# Engineering a nanobody against a DUF6314 protein

The target is a DUF6314 domain-containing protein from Rhodobacterales.

Target sequence: MPQLNDFTGHWTLSRQILQANGPEGRFTGQAVFTPEGAGLRYHEAGQLVLAGEAAMRAERDYLWQAEGGQIVVRFEDGRDFHRFDPRLAEAAHWCDPDDYRVRYDFARWPDWSSEWRVTGPRKDYVMISRYTRG

Starting nanobody: QVQLVESGGGLVQAGGSLRLSCAASGYIGDVKMMGWFRQAPGKEREGVAAMTLRDGQLLYADSVKGRFTISRDKGKNTVYLQMDSLKPEDTATYYCAASEDGFFLTENFQWGQGTQVTVSS

Modelled complex:
């Protein structure tokens, strides 16, 4: 069961994006957790490909912190995103009108994954991210 | 509806820089992504850069990788395109775009009027 500092370092990231009414997407790249303040900065970067479209470079940051036995994840600008207990590994985030739910899987640490399910009036997709060391 | 006003285009020598701005007004609460497209004479409009407004994901075409940077002013409804190391092939009309779909830079955009960028050798 990982604690915050166990995420530190470099990860190979592979992602699938499965939409109910849209093209399948794939992302391949790297994720890096580096110390920043009392927590870690998460940075991912790589190539995003929708079926039938040209590849684009995509990147994104989040802030991860430990708080009361939980990991708190914030957007780059400090707004709250979600939090989870690594022992339970589930969370939700409401972004009106959309519902974002995540399940983390740490059973094969240091390999780990996340699954986001996003539903709303114009959104219905699942995003599966798999992380391996290096 | 969102209304988009671009500025910052002009004539610049190769190797130079320009910064484009796009101010958004109107019903901006529905906007999930903003970005830039460009179109050169005789070519199809192509995506250049975009960002999602909620989580700040950045997207770039390979042709501008490392030379262009999209950003936004926190607290304002303005996105910027910093264009460095400009080349003659960057000559195009640049359009600001906004989308209620926050996933990919593909469809359902509201467009600005465009601003001309001309790069001379």
């Amino acid at each position: 069961m990982p604690q915050l500092n166990d995420f530190t370092g470099h990860w190979t990231l592979s992602r699938q994006i499965l939409q109910a009414n849209g093209p399948e997407g794939r992302f391949t790249g790297q994720a890096v957790f580096t110390p920043e303040g009392a927590g870690l900065r998460y940075h991912e970067a790589g190539q995003l490909v929708l079926a039938g479209e040209a590849a684009m470079r995509a990147e994104r940051d989040y802030l991860w912190q430990a708080e009361g036995g939980q990991i708190v994840v914030r957007f780059e600008d400090g707004r709250d995103f979600h939090r989870f207990d690594p022992r339970l590994a589930e969370a939700a985030h409401w972004c009106d009108p959309d519902d974002y739910r995540v399940r983390y899987d740490f059973a094969r640490w240091p390999d780990w994954s996340s699954e986001w399910r996003v539903t709303g009036p114009r959104k219905d997709y699942v995003m599966i991210s798999r992380y391996t060391r290096g | 509806q969102v209304q988009l006003v671009e500025s910052g285009g002009g004539l610049v020598q190769a190797g130079g820089s320009l910064r484009l701005s796009c101010a958004a007004s109107g019903y901006i609460g529905d906007v999930k992504m903003m970005g830039w497209f460009r179109q050169a004479p005789g070519k199809e409009r192509e995506g250049v850069a975009a960002m999602t407004l909620r989580d700040g994901q950045l997207l770039y075409a390979d042709s501008v990788k490392g030379r262009f940077t999209i950003s936004r002013d926190k607290g304002k409804n303005t996105v910027y395109l910093q264009m460095d190391s400009l080349k003659p092939e960057d000559t195009a009309t640049y359009y600001c775009a906004a989308s209620e779909d926050g996933f990919f830079l593909t469809e359902n955009f509201q467009w600005g009027q465009g601003t001309q960028v001309t790069v001379s050798s």

All structures and outcomes here are computed predictions, and none has been confirmed by experiment.

## The CDR2 strand

The Q57R/L58T variant (numbered sequentially along the chain) is predicted to bind far less strongly than its parent, the best design so far. In the parent, binder Gln57 lies against target Arg60, and binder Leu58 pairs backbone to backbone with target Glu59. The variant has no reliably modelled position on the target. Repulsion between the new arginine and target Arg60 is plausible, but either substitution could be responsible.

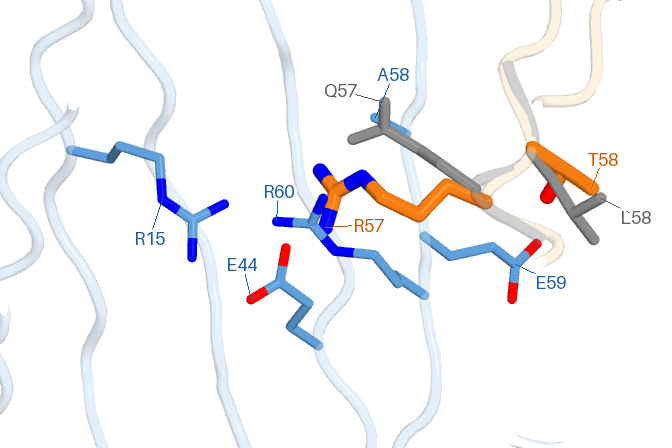
Q57R/L58T overlaid on the parent's pose near target Glu59 and Arg60, with old side chains gray, new ones orange and target residues blue. The close-ups each come from a single predicted structure, whose polar contacts are dashed; the text goes by what most predictions agree on, which may be fewer bonds.

## CDR3 and the tip of CDR2

For the binder carrying L105F/T106D, predicted association is on par with the parent, which is retained. Binder residue 105 trades target Met56 for Leu50, while binder Phe103 loses target Ile17. Neither threonine nor aspartate at binder position 106 makes a steady contact. The nonpolar packing seems to shift without net benefit.

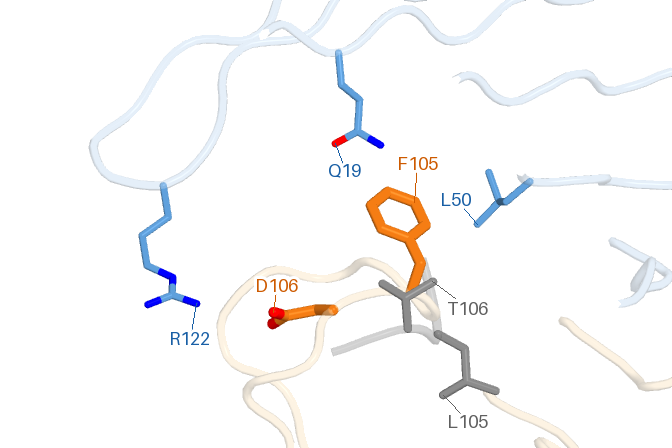
L105F/T106D near target Gln19, Leu50 and Arg122, with the parent overlaid on the variant's pose.

The modelled interface of R54F/F104Y is likely about as good as the parent's, and the pair is not kept. Like binder Arg54, the phenylalanine rests on target Phe75, Cys95 and Tyr100 and makes a backbone hydrogen bond to Arg79. The hydrogen bond to target Tyr100 disappears, while binder residue 104, previously without a steady partner, reaches target Ile17 and Leu48. Packing may matter more than charge at position 54.

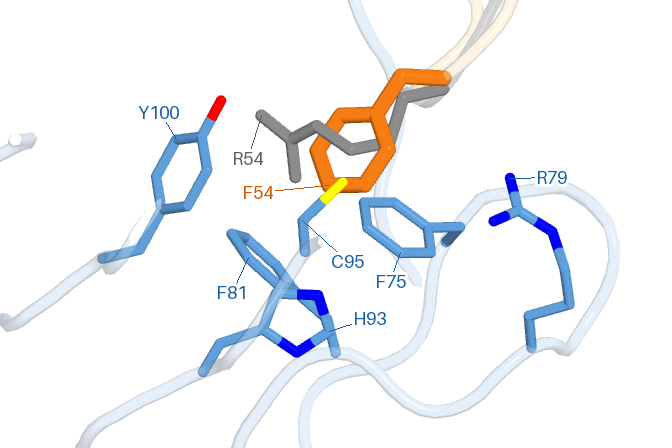
R54F among target Phe75, Arg79, Cys95 and Tyr100.

Taken as a pair, D30S/T106E appears to favor binding in the prediction, and this variant becomes the parent. Neither original residue has a steady contact. Binder Ser30 now grazes target Arg122, binder Glu106 sits near the similarly charged target Glu53, and binder Leu105 gains packing against target Pro23. These contacts do not readily explain the gain, and neither substitution can be credited alone.

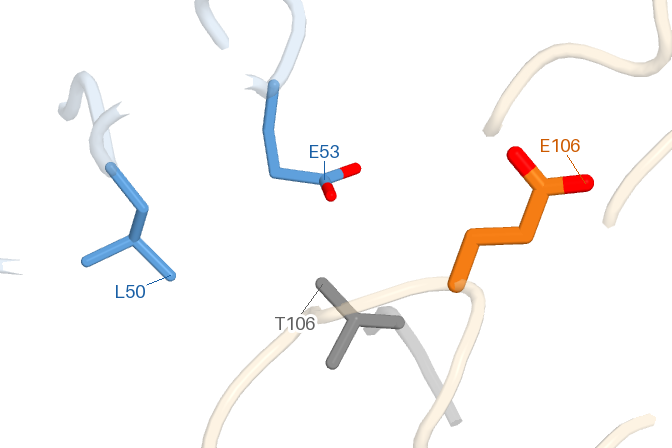
T106E beside target Leu50 and Glu53.

## CDR2 and the target's sheet

The R54H/L59D variant is expected to bind much more weakly than the parent. No dependable pose emerges, so any explanation rests on the parent, where binder Arg54 covers the patch around target Phe75 and binder Leu59 lies on target Met56 and Ala58. Aspartate would pay to shed water against those two nonpolar residues, although the histidine may also fit poorly.

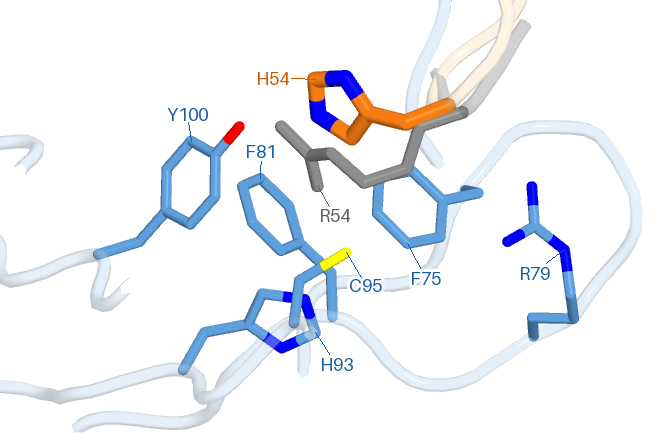
R54H overlaid on the parent's pose near target Phe75, Cys95 and Tyr100.

With D55F/E100Q, computed association is strongly disfavored relative to the parent. Binder Asp55 forms a salt bridge with target Arg60 and a hydrogen bond to target Tyr62. Phenylalanine can make neither and instead contacts target Phe75, Phe81 and Tyr100. The salt bridge from binder Glu100 to target Arg122 also goes. Added aromatic packing apparently cannot repay these polar losses.

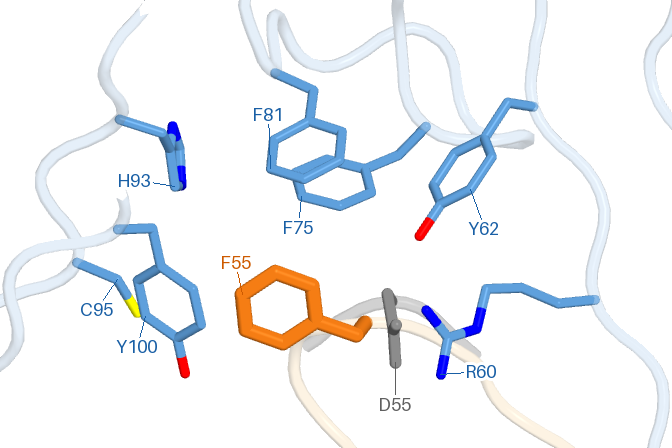
D55F among target Arg60, Tyr62, Phe75, Phe81 and Tyr100.

The predicted interface of Q57T/L58D is likely far worse than the parent's. The variant cannot be placed with confidence. Threonine may be too short to reproduce the packing of binder Gln57 on target Arg60, and aspartate puts a negative charge where binder Leu58 touches target Glu59. Either could unsettle the backbone pairing between the chains.

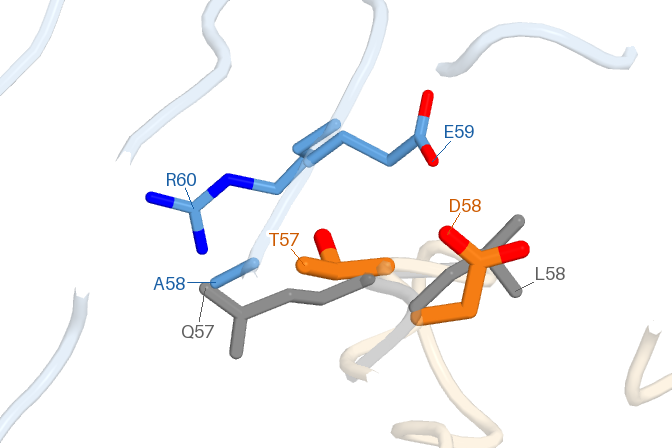
Q57T/L58D overlaid on the parent's pose beside target Ala58, Glu59 and Arg60.

## The aromatic pair in CDR3

In the model, F103L/F104I appears to disfavor binding heavily. Binder Phe103 spans target Ile17, Gln19, Leu50 and Tyr125, whereas leucine here reaches only Gln19. Binder residue 104 stays on target Met56, and binder Asp55 loses its packing against target Arg60. Reduced coverage of the target may explain the decline, but it could arise from the leucine, from the branched isoleucine reshaping the loop, or from both.

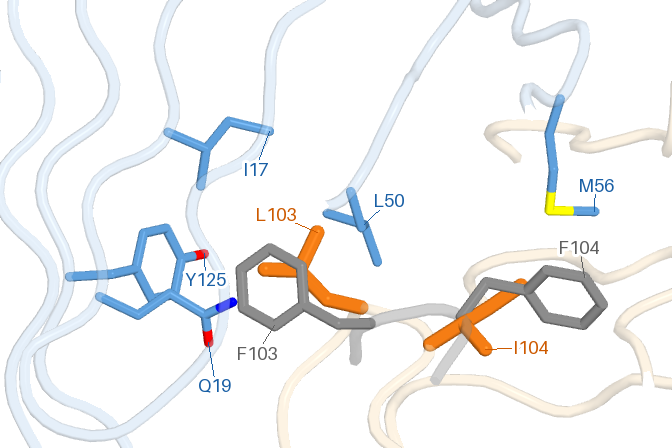
F103L/F104I with target Ile17, Gln19, Leu50, Met56 and Tyr125.

## Polar contacts around the loops

The G56Y/L58N variant is predicted to bind about as strongly as the parent and is not carried forward. Binder Gly56 only brushes target Glu59, while tyrosine lies against target Glu76 and Asp77 and hydrogen-bonds to the latter. Binder Asn58 keeps the backbone bond to target Glu59 but loses leucine's packing. The gain and loss may cancel.

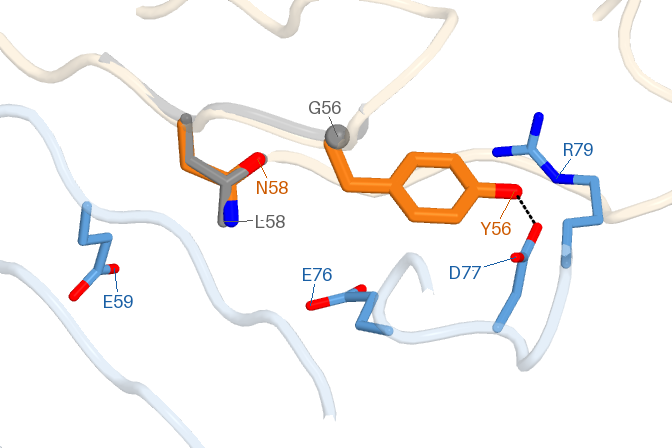
G56Y/L58N near target Glu59, Glu76, Asp77 and Arg79.

For the binder carrying K32Q/L105Q, modelled association is favored over the parent, and both substitutions are kept. Binder Lys32 scarcely meets target Asp98 and Lys123, but glutamine packs against Lys123 and hydrogen-bonds to it, perhaps also easing repulsion between the lysines.

Binder Leu105 lies on target Pro23, Leu50 and Glu53. Glutamine retains the Pro23 contact and adds a hydrogen bond to target Gln19, while binder Glu106 gains a backbone hydrogen bond to target Glu53. Neutral amides seem to suit these polar partners, though their separate contributions are unknown.

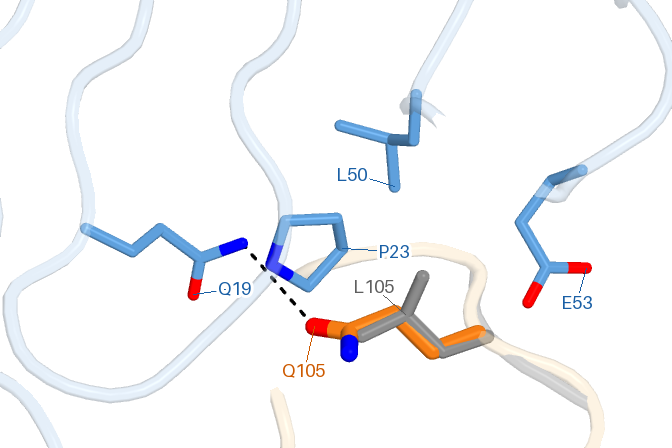
L105Q among target Gln19, Pro23, Leu50 and Glu53.

The computed interface of Q57E/E100S is likely equal to that of the parent, which stays in place. Binder residue 57 still rests on target Arg60, but its new charge lies near target Glu44, and binder Asp55 loses its packing on that arginine. Binder Ser100 gives up the salt bridge and only skims target Arg122. That bridge seems dispensable here, which points tentatively to position 55 as the problem in D55F/E100Q.

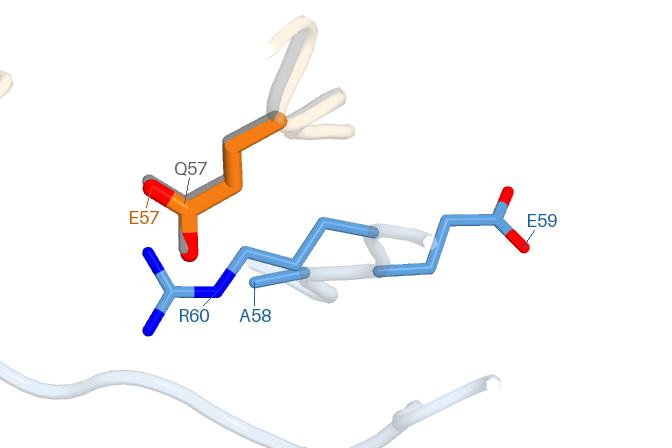
Q57E beside target Ala58, Glu59 and Arg60.

Taken together, Q57R/Q105L appears to weaken predicted binding greatly. Binder Arg57 still contacts target Arg60, now bringing like charges together. Binder Leu105 touches target Pro23 and Leu50 but lacks glutamine's hydrogen bond to Gln19, and binder Arg54 loses its hold on target Tyr100. Both variants containing Q57R fare very poorly, consistent with repulsion, although neither isolates it.

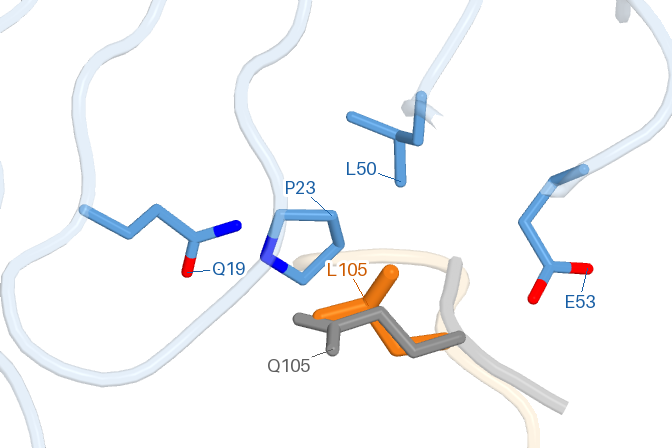
Q105L among target Gln19, Pro23, Leu50 and Glu53.

## The patches around target Phe75 and Tyr125

The R54L/Q57E variant is expected to bind about as well as the parent and is set aside. Leucine preserves the packing of binder Arg54 on target Phe75, Cys95 and Tyr100, along with the backbone bond to Arg79. It loses the hydrogen bond to target Tyr100 but removes a positive charge near target Lys123, possibly an even trade. Binder Glu57 again lies on target Arg60 near Glu44, and binder Asp62 loses a hydrogen bond to target Gln47.

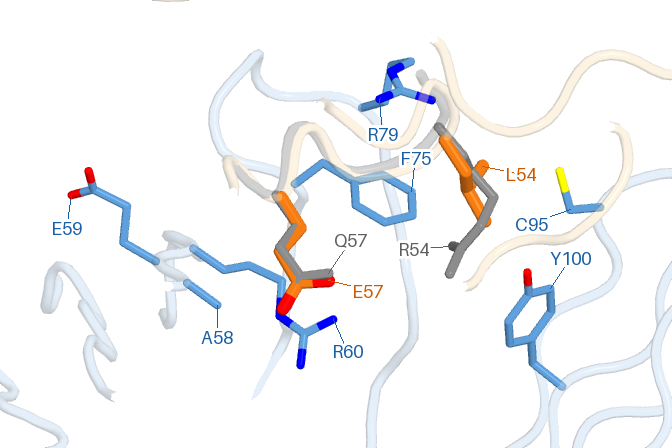
R54L/Q57E with target Arg60, Phe75, Arg79, Cys95 and Tyr100.

With F103P/F104Y, predicted association is disfavored relative to the parent. Proline at binder position 103 abandons target Ile17, Gln19 and Tyr125 and hardly reaches Leu50. Binder residue 104 moves from target Met56 to Ile17, Leu48, Tyr125 and Met127, with a backbone hydrogen bond to Gln19. Binder Asp101 gains a salt bridge to target Arg122, but binder Gln105 and Glu106 lose target Pro23 and Glu53, respectively. The tyrosine seems to compensate only partly for the missing ring.

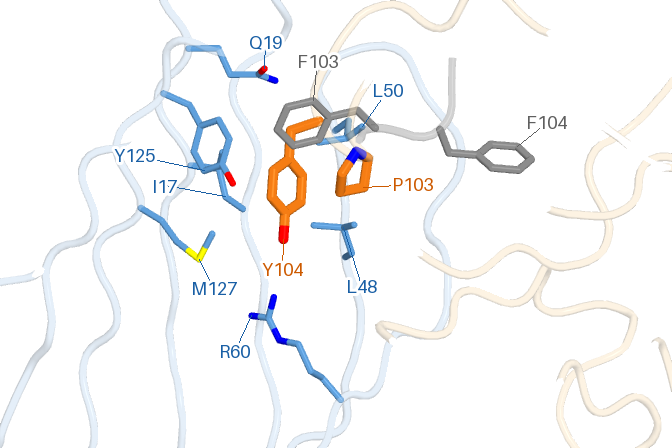
F103P/F104Y near target Ile17, Gln19, Leu48 and Tyr125, with the parent overlaid on the variant's pose.

The modelled interface of R54I/F103L likely matches the parent's, so the parent is unchanged. Binder Ile54 keeps target Phe75, Cys95 and the backbone bond to Arg79 but loses Tyr100, while binder Asp55 gains packing on target Tyr62. Binder Leu103 misses target Ile17 yet holds Gln19 and Tyr125. Leucine is thus tolerable here, suggesting that the F103L/F104I decline involves the isoleucine at 104 or the combination.

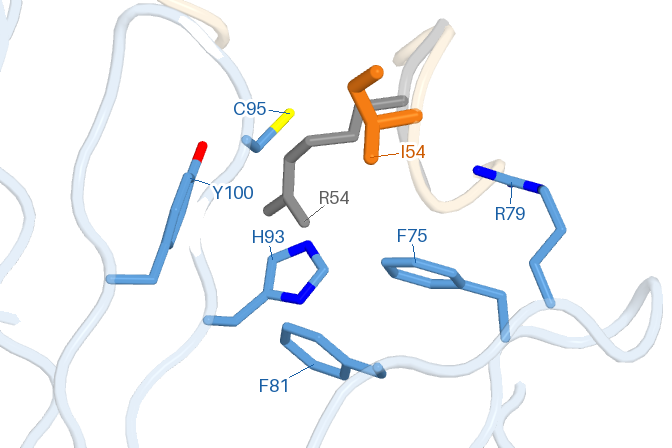
R54I among target Phe75, Arg79, Cys95 and Tyr100.

As a pair, D55E/F104Y appears neutral for predicted binding and is not adopted. The longer acid at binder position 55 stays on target Phe75 but exchanges Arg60 and Tyr62 for a salt bridge to Lys123 and a hydrogen bond to Tyr100. Binder Arg54 loses target Phe75 and Tyr100, while binder residue 104 remains on target Met56. Unlike phenylalanine, glutamate finds replacement polar partners, which may explain its tolerance.

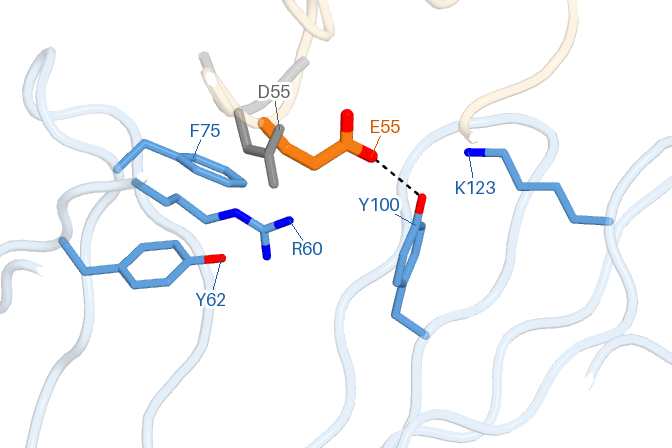
D55E among target Arg60, Tyr62, Phe75, Tyr100 and Lys123.

## The whole interface

The best design carries D30S/K32Q/L105Q/T106E. Its interface is modelled with confidence, and it is predicted to bind far better than the starting nanobody.

Final nanobody: QVQLVESGGGLVQAGGSLRLSCAASGYIGSVQMMGWFRQAPGKEREGVAAMTLRDGQLLYADSVKGRFTISRDKGKNTVYLQMDSLKPEDTATYYCAASEDGFFQEENFQWGQGTQVTVSS

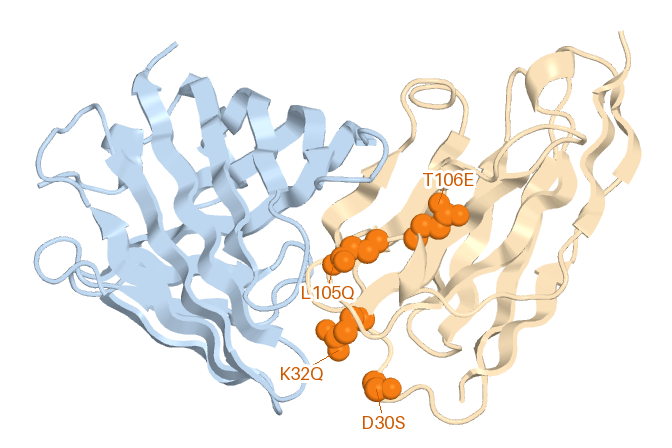
The final complex, with the target pale blue, the binder pale orange and the D30S/K32Q/L105Q/T106E side chains as orange spheres.

The predictions favor a binder that runs along a target strand, with the backbones of binder residues 58 and 60 bonded to target Glu59 and Arg57, and binder Leu59 covering target Met56 and Ala58. Binder position 54 needs a side chain that packs against target Phe75 and Cys95, and arginine, phenylalanine, leucine and isoleucine all serve. An acid suits binder position 55, where it can reach target Arg60 or Lys123. Glutamine or glutamate suits binder position 57, against target Arg60.

In CDR3, the predictions favor a sizeable hydrophobic residue at 103, against target Gln19 and Tyr125, and an aromatic residue at 104. The salt bridge from binder Glu100 appears optional. The predicted gains come from pairs spanning CDR1 and CDR3: Ser30 with Glu106, for unclear reasons, and Gln32 with Gln105, which hydrogen-bond to target Lys123 and Gln19.

The binder changes to avoid are arginine at 57, aspartate at 58 or 59, phenylalanine at 55, proline at 103, and removal of both rings at 103 and 104. Histidine at 54, threonine at 57 or 58, glutamine at 100 and a return to leucine at 105 also occur in strongly disfavored variants. Because every variant changes two residues, each single-position preference remains an inference.